# Minibinder design against an Acidicapsa VapC family toxin

The target was a type II toxin-antitoxin system VapC family toxin from Acidicapsa, possibly a single domain of it.

Target sequence: MKLLLDTNALLWMMNGSPQLSQRANAAIRSLSNEGFVSIGSIWEAAIKHRSGNLPQAATLLSDPRAVLANLNLTPLPLHLEHAKLAGLMTNSHKDPLNRMIAAQAILEGLTLVSADAIFDSMLVTRLW

Starting binder: DDKLYAYDILNDEAKSLGLKLELIKAKKYEKEDEYGKSVQALLVKLNGNYLVKALVFENGDIKISGGPPDTEEEAEEDFEELFEELKEEIEEN

Here is the predicted structure of the unmutated complex.
């Protein structure tokens, strides 16, 4: 499987948090799977960290490349096609980051690792 | 006449996005009572990936099975589990 972690899943994996589901943890750690993190998740983490809502992101934000590499996660860049598809989506309401992540998952053939059930109403598969 | 309203909803969305949705399997269950609750579960393929979706029509909720399948066999297992779970919820309520 090719996996796309959302911001919370990444942070819970980084910190060994029990909030990461056992199924998500097993999937991310499986050698048969490839894990990705959208650069949009780095942007989201930075916004929330600056506002005081995500203090645990400090380590990630100090060196995102090194943190992702240590976790065997590949940063996933944003392409024109990702932005176009995300902009055309209408059923995920008003969260543009959720639409962007869903668009990347659709176009790159990725499975979303997320605790957020909003993705169940979108054209993606959610692992949790 | 096997109308799959859940498939039509998802397929209309996929078409509006320029995506091709392929129906692999579907199951439906309708409770015979005055409330008319029903579920349609779908196994579909989108852009090379399997998706398992279900719509519960009385309350409009959409539920998803657990993990994304690596194979069609895993997708079928997730599909059966989701359908049976939702059927039991409808029968209990």
């Amino acid at each position: 499987m090719k996996l796309l972690l959302d911001t919370n899943a990444l942070l819970w994996m980084m910190n060994g948090s029990p909030q990461l589901s056992q199924r998500a943890n097993a999937a991310i750690r499986s050698l048969s799977n490839e894990g990705f993190v959208s650069i949009g998740s780095i942007w989201e983490a930075a916004i929330k960290h600056r506002s005081g809502n995500l203090p645990q992101a400090a380590t990630l934000l100090s060196d995102p490349r090194a943190v992702l590499a240590n976790l065997n996660l590949t940063p996933l860049p944003l392409h024109l096609e990702h932005a176009k598809l995300a902009g055309l989506m209408t059923n995920s309401h008003k969260d543009p980051l959720n639409r962007m992540i869903a668009a990347q998952a659709i176009l790159e053939g990725l499975t979303l690792v997320s605790a957020d059930a909003i993705f169940d109403s979108m054209l993606v598969t959610r692992l949790w | 006449d096997d109308k799959l309203y859940a498939y039509d909803i998802l397929n209309d969305e996929a078409k509006s996005l320029g995506l091709k949705l392929e129906l692999i399997k579907a199951k439906k269950y309708e409770k015979e009572d005055e409330y008319g609750k029903s579920v349609q579960a779908l196994l579909v393929k989108l852009n090379g990936n399997y998706l398992v979706k279900a719509l519960v029509f009385e309350n409009g909720d959409i539920k998803i099975s657990g993990g994304p399948p690596d194979t069609e066999e895993e997708a079928e297992e997730d599909f059966e589990e989701l359908f049976e779970e939702l059927k039991e919820e409808i029968e209990e309520n």

Nothing here was measured; all structures and effects on binding are computational predictions.

## Round 1: I62T

I62, in the binder's fourth strand, had no steady contact with the target. For this binder, I62T was predicted to be roughly binding-neutral. The smaller, polar threonine only grazed target D120, probably too lightly to matter. The starting design remained the running best.

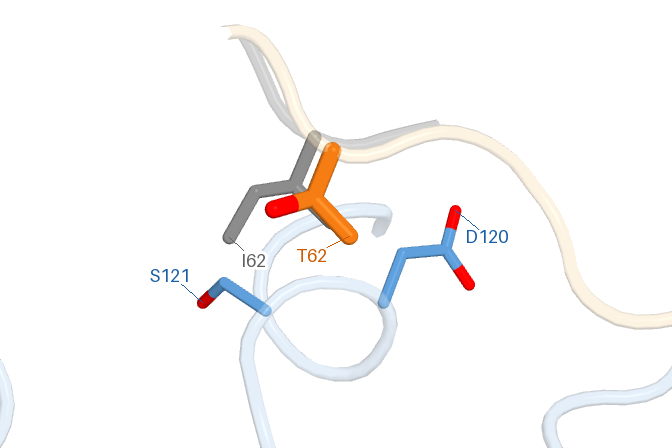
I62T near target D120 and S121, with the old side chain gray, the new one orange and target residues blue. Throughout, dashed lines are the polar contacts of just the one model drawn; the text counts only contacts that most of the models share.

## Round 2: L17F

L17, in the binder's first helix, rested against target L85, L88 and M89. On this prediction, L17F made binding about the same. The ring kept L85 and M89 and reached L123 but lost L88, while binder D70 left target M1. The gains and losses may have cancelled, and leucine stayed.

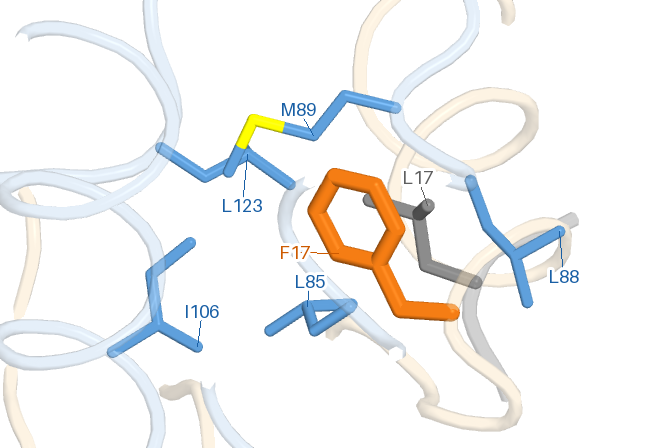
L17F with target L85, L88, M89, I106 and L123.

## Round 3: L51K

L51, in the binder's third strand, lay against target L123, V124 and T125. When the binder underwent L51K, its complex was expected to form less readily. No reliable pose emerged. Placing a charge on this largely nonpolar surface was a likely cost, and the mutation was dropped.

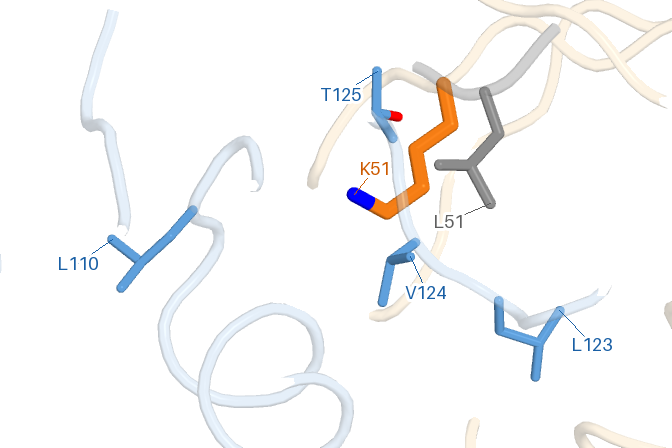
L51K with target L110, L123, V124 and T125.

## Round 4: E13Q

E13, in the binder's first helix, leaned on target L123. Introducing E13Q left predicted binding essentially intact. Glutamine, similar in length but uncharged, kept that contact and hydrogen-bonded to the backbone of target S121. The bond may have merely replaced one to water. The running best kept glutamate.

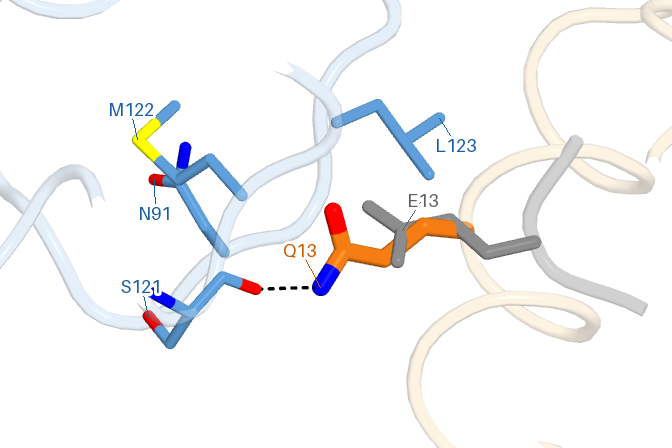
E13Q with target N91, S121, M122 and L123.

## Round 5: L17F and L51A

Binder L17 touched target L85, L88 and M89, and binder L51 covered target L123, V124 and T125. The sequence containing L17F and L51A was predicted to bind more loosely, and it could not be placed with confidence. Because L17F alone had been neutral, suspicion fell on L51A, which removed most of a hydrophobic side chain. Neither was kept.

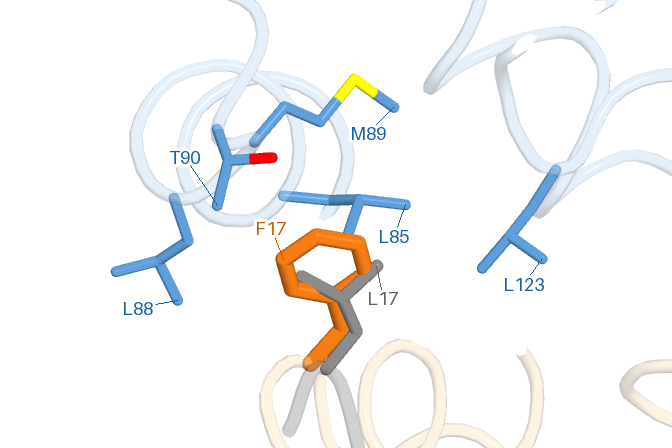
L17F with target L85, L88, M89, T90 and L123.

## Round 6: L17M

Binder L17 still sat on the hydrophobic patch of target L85, L88 and M89. For this binder, L17M helped predicted binding. Methionine held all of those contacts and added L123. Binder E13 also gained a hydrogen bond to target T90, and binder L19 met target L85. A flexible, unbranched chain could plausibly reach L123 without giving up L88, as phenylalanine had done. This became the running best.

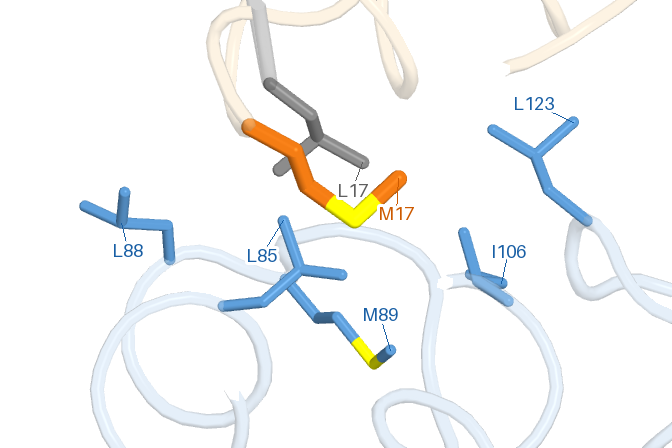
L17M with target L85, L88, M89, I106 and L123.

## Round 7: S16N and K53E

S16, in the binder's first helix, hydrogen-bonded to target T90. K53, in its third strand, bonded to the backbone of target D120, M122 and V124. On this prediction, S16N with K53E made binding much weaker, and no dependable pose remained. Glutamate cannot donate hydrogen bonds to backbone carbonyls and could be repelled by D120, although the two mutations' effects were not separated. Both were discarded.

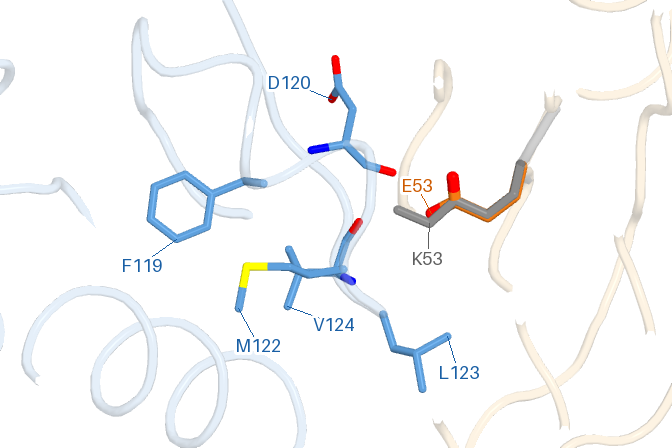
K53E, laid onto the earlier design's pose, with target F119, D120, M122, L123 and V124.

## Round 8: K53Q

Binder K53 pointed its ammonium group at the backbone of target D120, M122 and V124. With the binder undergoing K53Q alone, the complex was expected to form far less readily. Again the pose was uncertain. Glutamine can donate hydrogen bonds, but it is shorter and neutral, so the site seemed to need lysine's reach, its charge or both. Lysine stayed.

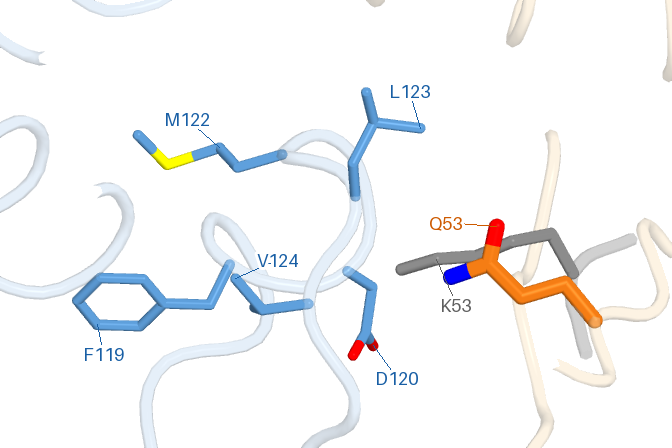
K53Q with target F119, D120, M122, L123 and V124.

## Round 9: P69A

P69, in the loop after the binder's fourth strand, made no lasting target contact. Introducing P69A raised predicted binding. Alanine only brushed target T125, but binder I64 gained contact with target S121, and binder P68 with target R23. Removing proline's backbone constraint may have let the loop and strand settle differently. The mutation joined the running best.

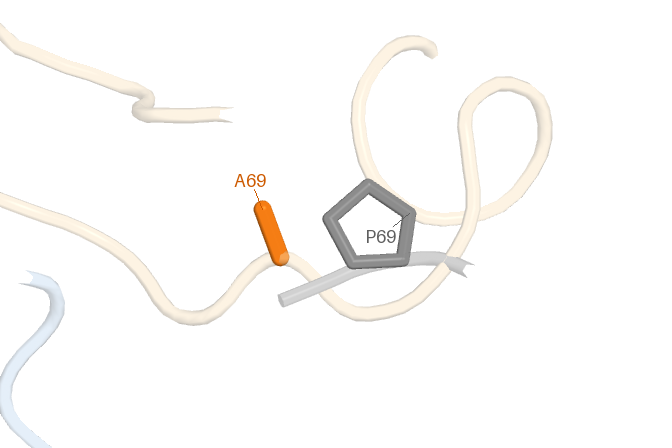
P69A, with no target residue close enough to be drawn.

## Round 10: G67A and L86K

G67, in the same binder loop, skimmed target T125 and R126, while L86, in the binder's second helix, had no steady target contact. The sequence containing G67A and L86K bound more tightly in the model. Contacts at both positions were unchanged, though binder L46 now met target I106. Alanine might have stiffened the loop, or lysine might have suited the helix, but the contacts did not settle the cause. Both were carried forward.

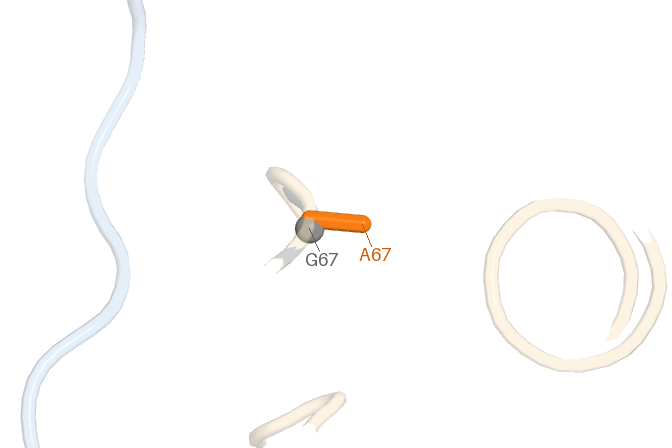
G67A, with no target residue near enough to appear.

## Round 11: K53R

Binder K53 remained hydrogen-bonded to the backbone of target D120, M122 and V124. For this binder, K53R was predicted to hinder binding severely. Arginine bonded to the same residues, but binder L46 lost target I106. That small change hardly explained so large a drop. Positive charge alone was apparently insufficient, and the broad guanidinium group may have fitted less well than lysine's compact tip. Lysine was retained.

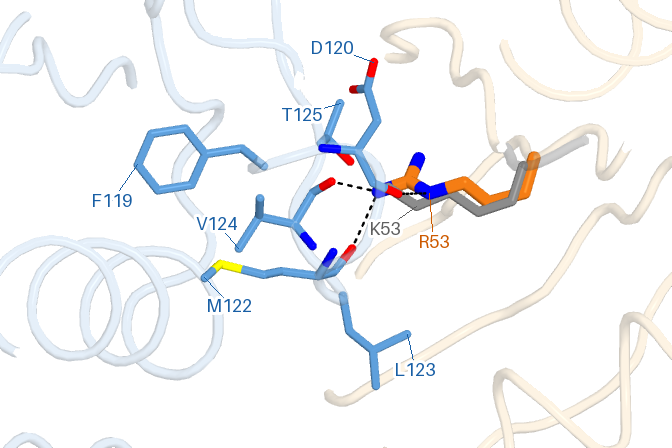
K53R with target F119, D120, M122, L123, V124 and T125.

## Round 12: N47Y and D78S

N47, in a binder loop, hydrogen-bonded to the backbone of target I106. D78, in the binder's second helix, had no regular contact with the target. On this prediction, N47Y with D78S made binding stronger. Tyrosine traded the hydrogen bond for packing against target I106 and L107, while serine made no steady contact. Covering those hydrophobic side chains was a plausible benefit, but neither mutation was tested alone. Both entered the running best.

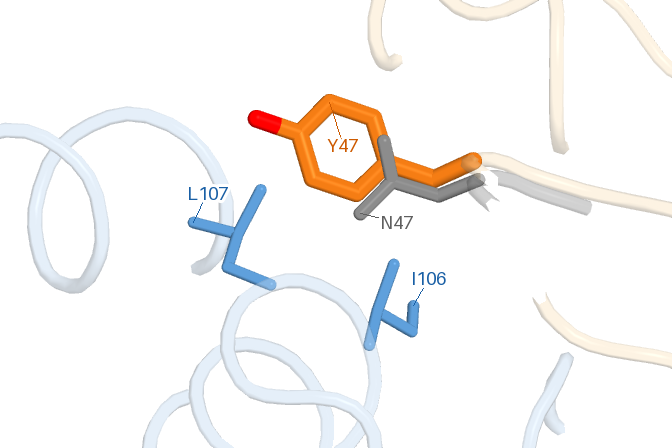
N47Y with target I106 and L107.

## Round 13: A14V and S16T

In the binder's first helix, A14 lightly touched target L123, and S16 now bonded to the backbone of target L88. When the binder underwent A14V and S16T, the complex was expected to form much less readily.

The pose shifted. Valine still only grazed L123, and threonine made no steady contact. Binder E13 lost its bonds to target T90, and binder M17 left target L88. New contacts, from binder N49 to target L107 and G109 and from binder P68 to target M1, did not compensate. Both replacements are beta-branched, which may have strained or crowded the helix. Neither was kept.

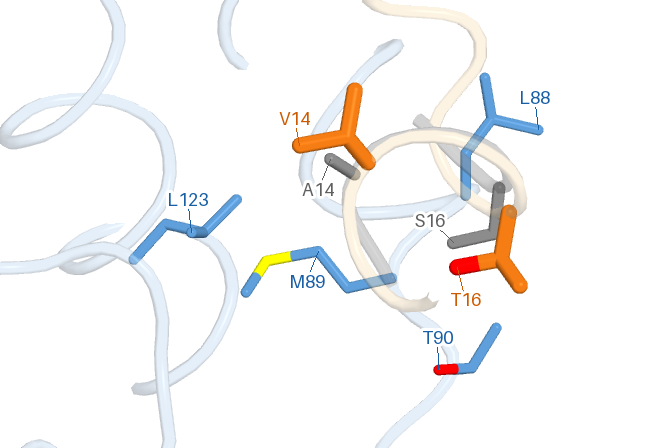
S16T and A14V with target L88, M89, T90 and L123.

## Round 14: S65Y

S65, in the binder's fourth strand, made only glancing contact with target D120. Introducing S65Y left predicted binding about where it was. Tyrosine touched D120 just as lightly, suggesting that the ring found no surface to cover. The running best was unchanged.

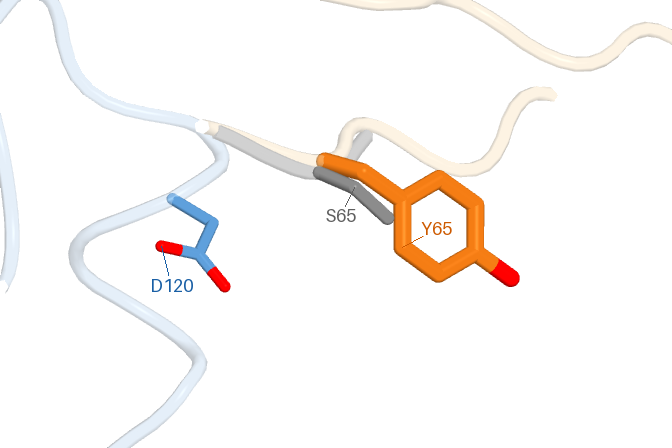
S65Y with target D120.

## Round 15: M17L and L51N

Binder M17 by now spanned target L85, L88, M89, I106 and L123, and binder L51 rested on target L123 and V124. The sequence containing M17L and L51N was predicted to bind far more loosely.

Leucine lost I106 and L123, and asparagine exchanged hydrophobic packing for hydrogen bonds to target T125. Binder N49 gained target G109 and the backbone of binder Y50 bonded to T125, but binder E13 and S16 lost their bonds to target T90 and L88. Earlier rounds suggested that either mutation could have contributed, and both were dropped.

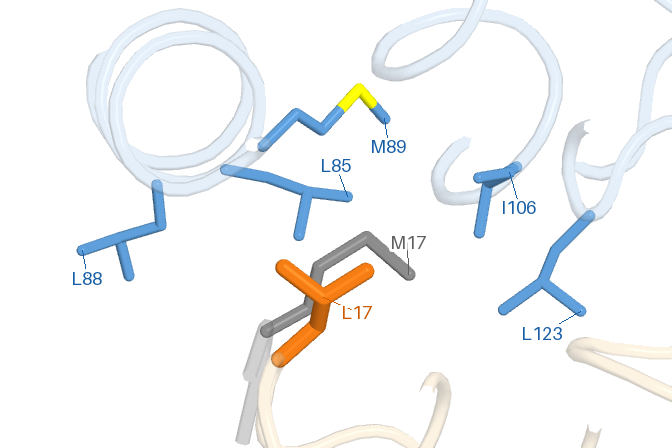
M17L with target L85, L88, M89, I106 and L123.

## Round 16: E13D and S16V

Binder E13 bonded to the backbone and side chain of target T90 and packed against T90 and L123. Binder S16 bonded to the backbone of target L88. For this binder, E13D with S16V greatly hindered predicted binding, leaving no trustworthy pose. Aspartate may have been too short to reach T90, and valine has no hydroxyl to offer L88. Their shares were unresolved, and neither was adopted.

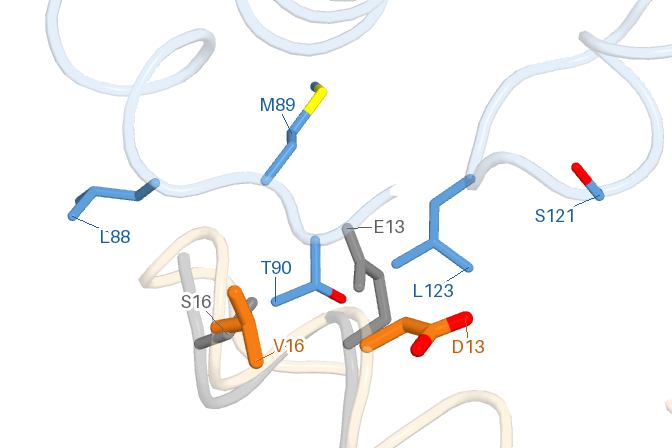
E13D and S16V, laid onto the earlier design's pose, with target L88, M89, T90, S121 and L123.

## Round 17: M17F

Binder M17 contacted target L85, L88, M89, I106 and L123. On this prediction, M17F made binding much weaker. Phenylalanine kept all but I106, yet binder E13 and S16 lost their bonds to target T90 and L88. The rigid ring had matched leucine in round 2, but like leucine it seemed unable to seat the helix as methionine did. Methionine stayed.

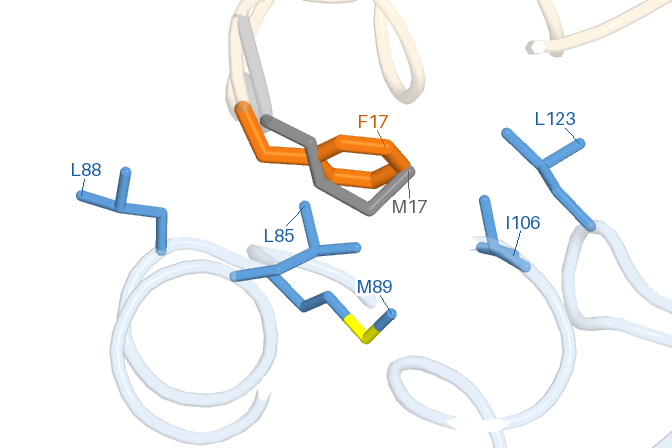
M17F with target L85, L88, M89, I106 and L123.

## Round 18: L19Y

L19, in the loop after the binder's first helix, lay against target L85. With the binder undergoing L19Y, the complex was expected to form less readily. Tyrosine touched the same residue and gained nothing, so the contacts did not explain the decline. The mutation was not kept.

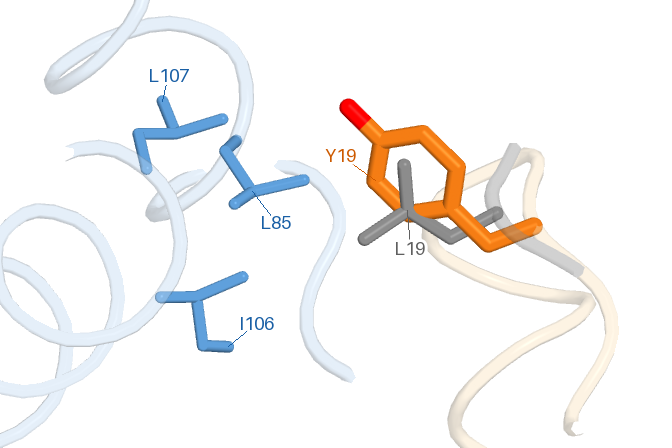
L19Y with target L85, I106 and L107.

## The best design

The best design came from round 12 and carried L17M, N47Y, G67A, P69A, D78S and L86K. Its predicted binding was far better than the starting design's, and its interface was modelled with confidence.

Final binder: DDKLYAYDILNDEAKSMGLKLELIKAKKYEKEDEYGKSVQALLVKLYGNYLVKALVFENGDIKISGAPADTEEEAEESFEELFEEKKEEIEEN

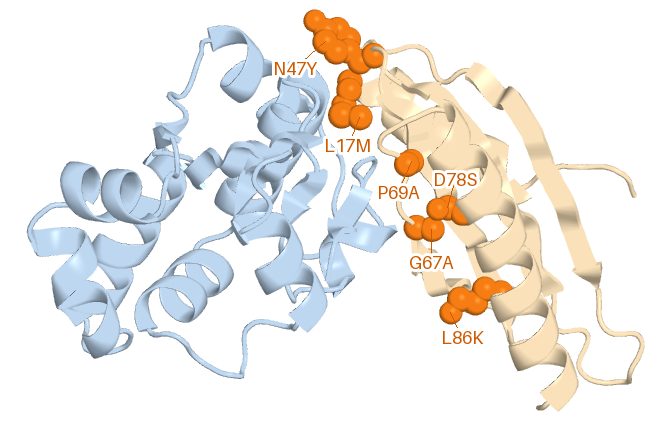
The whole final complex, with the target pale blue, the binder pale orange and side chains that differ from the start as orange spheres.

## What the target wants from a binder

The predictions favored hydrophobic cover of target L85, L88, M89, I106 and L123. Flexible methionine at binder position 17 did this better than leucine or phenylalanine, with binder L10, L19 and L46 packing around the same surface. Leucine was preferred at binder position 51, against target L123 and V124. Binder Y47 extended the cover to target L107, though its benefit was seen only alongside D78S.

Among polar contacts, the predictions most clearly favored lysine at binder position 53, bonded to the backbone of target D120, M122 and V124. Binder E13 and S16 held target T90 and L88, and designs that lost those bonds fared much worse. At the periphery, alanine was favored over proline at binder position 69, while the mutations at 62 and 65 made little difference.

On these predictions, a binder should avoid replacing K53, even with arginine, putting a small or polar residue at 51, or placing a ring at 17 or 19. Beta-branched residues at 14 and 16 and a shorter side chain at 13 were also suspect, although each was tried only in combination.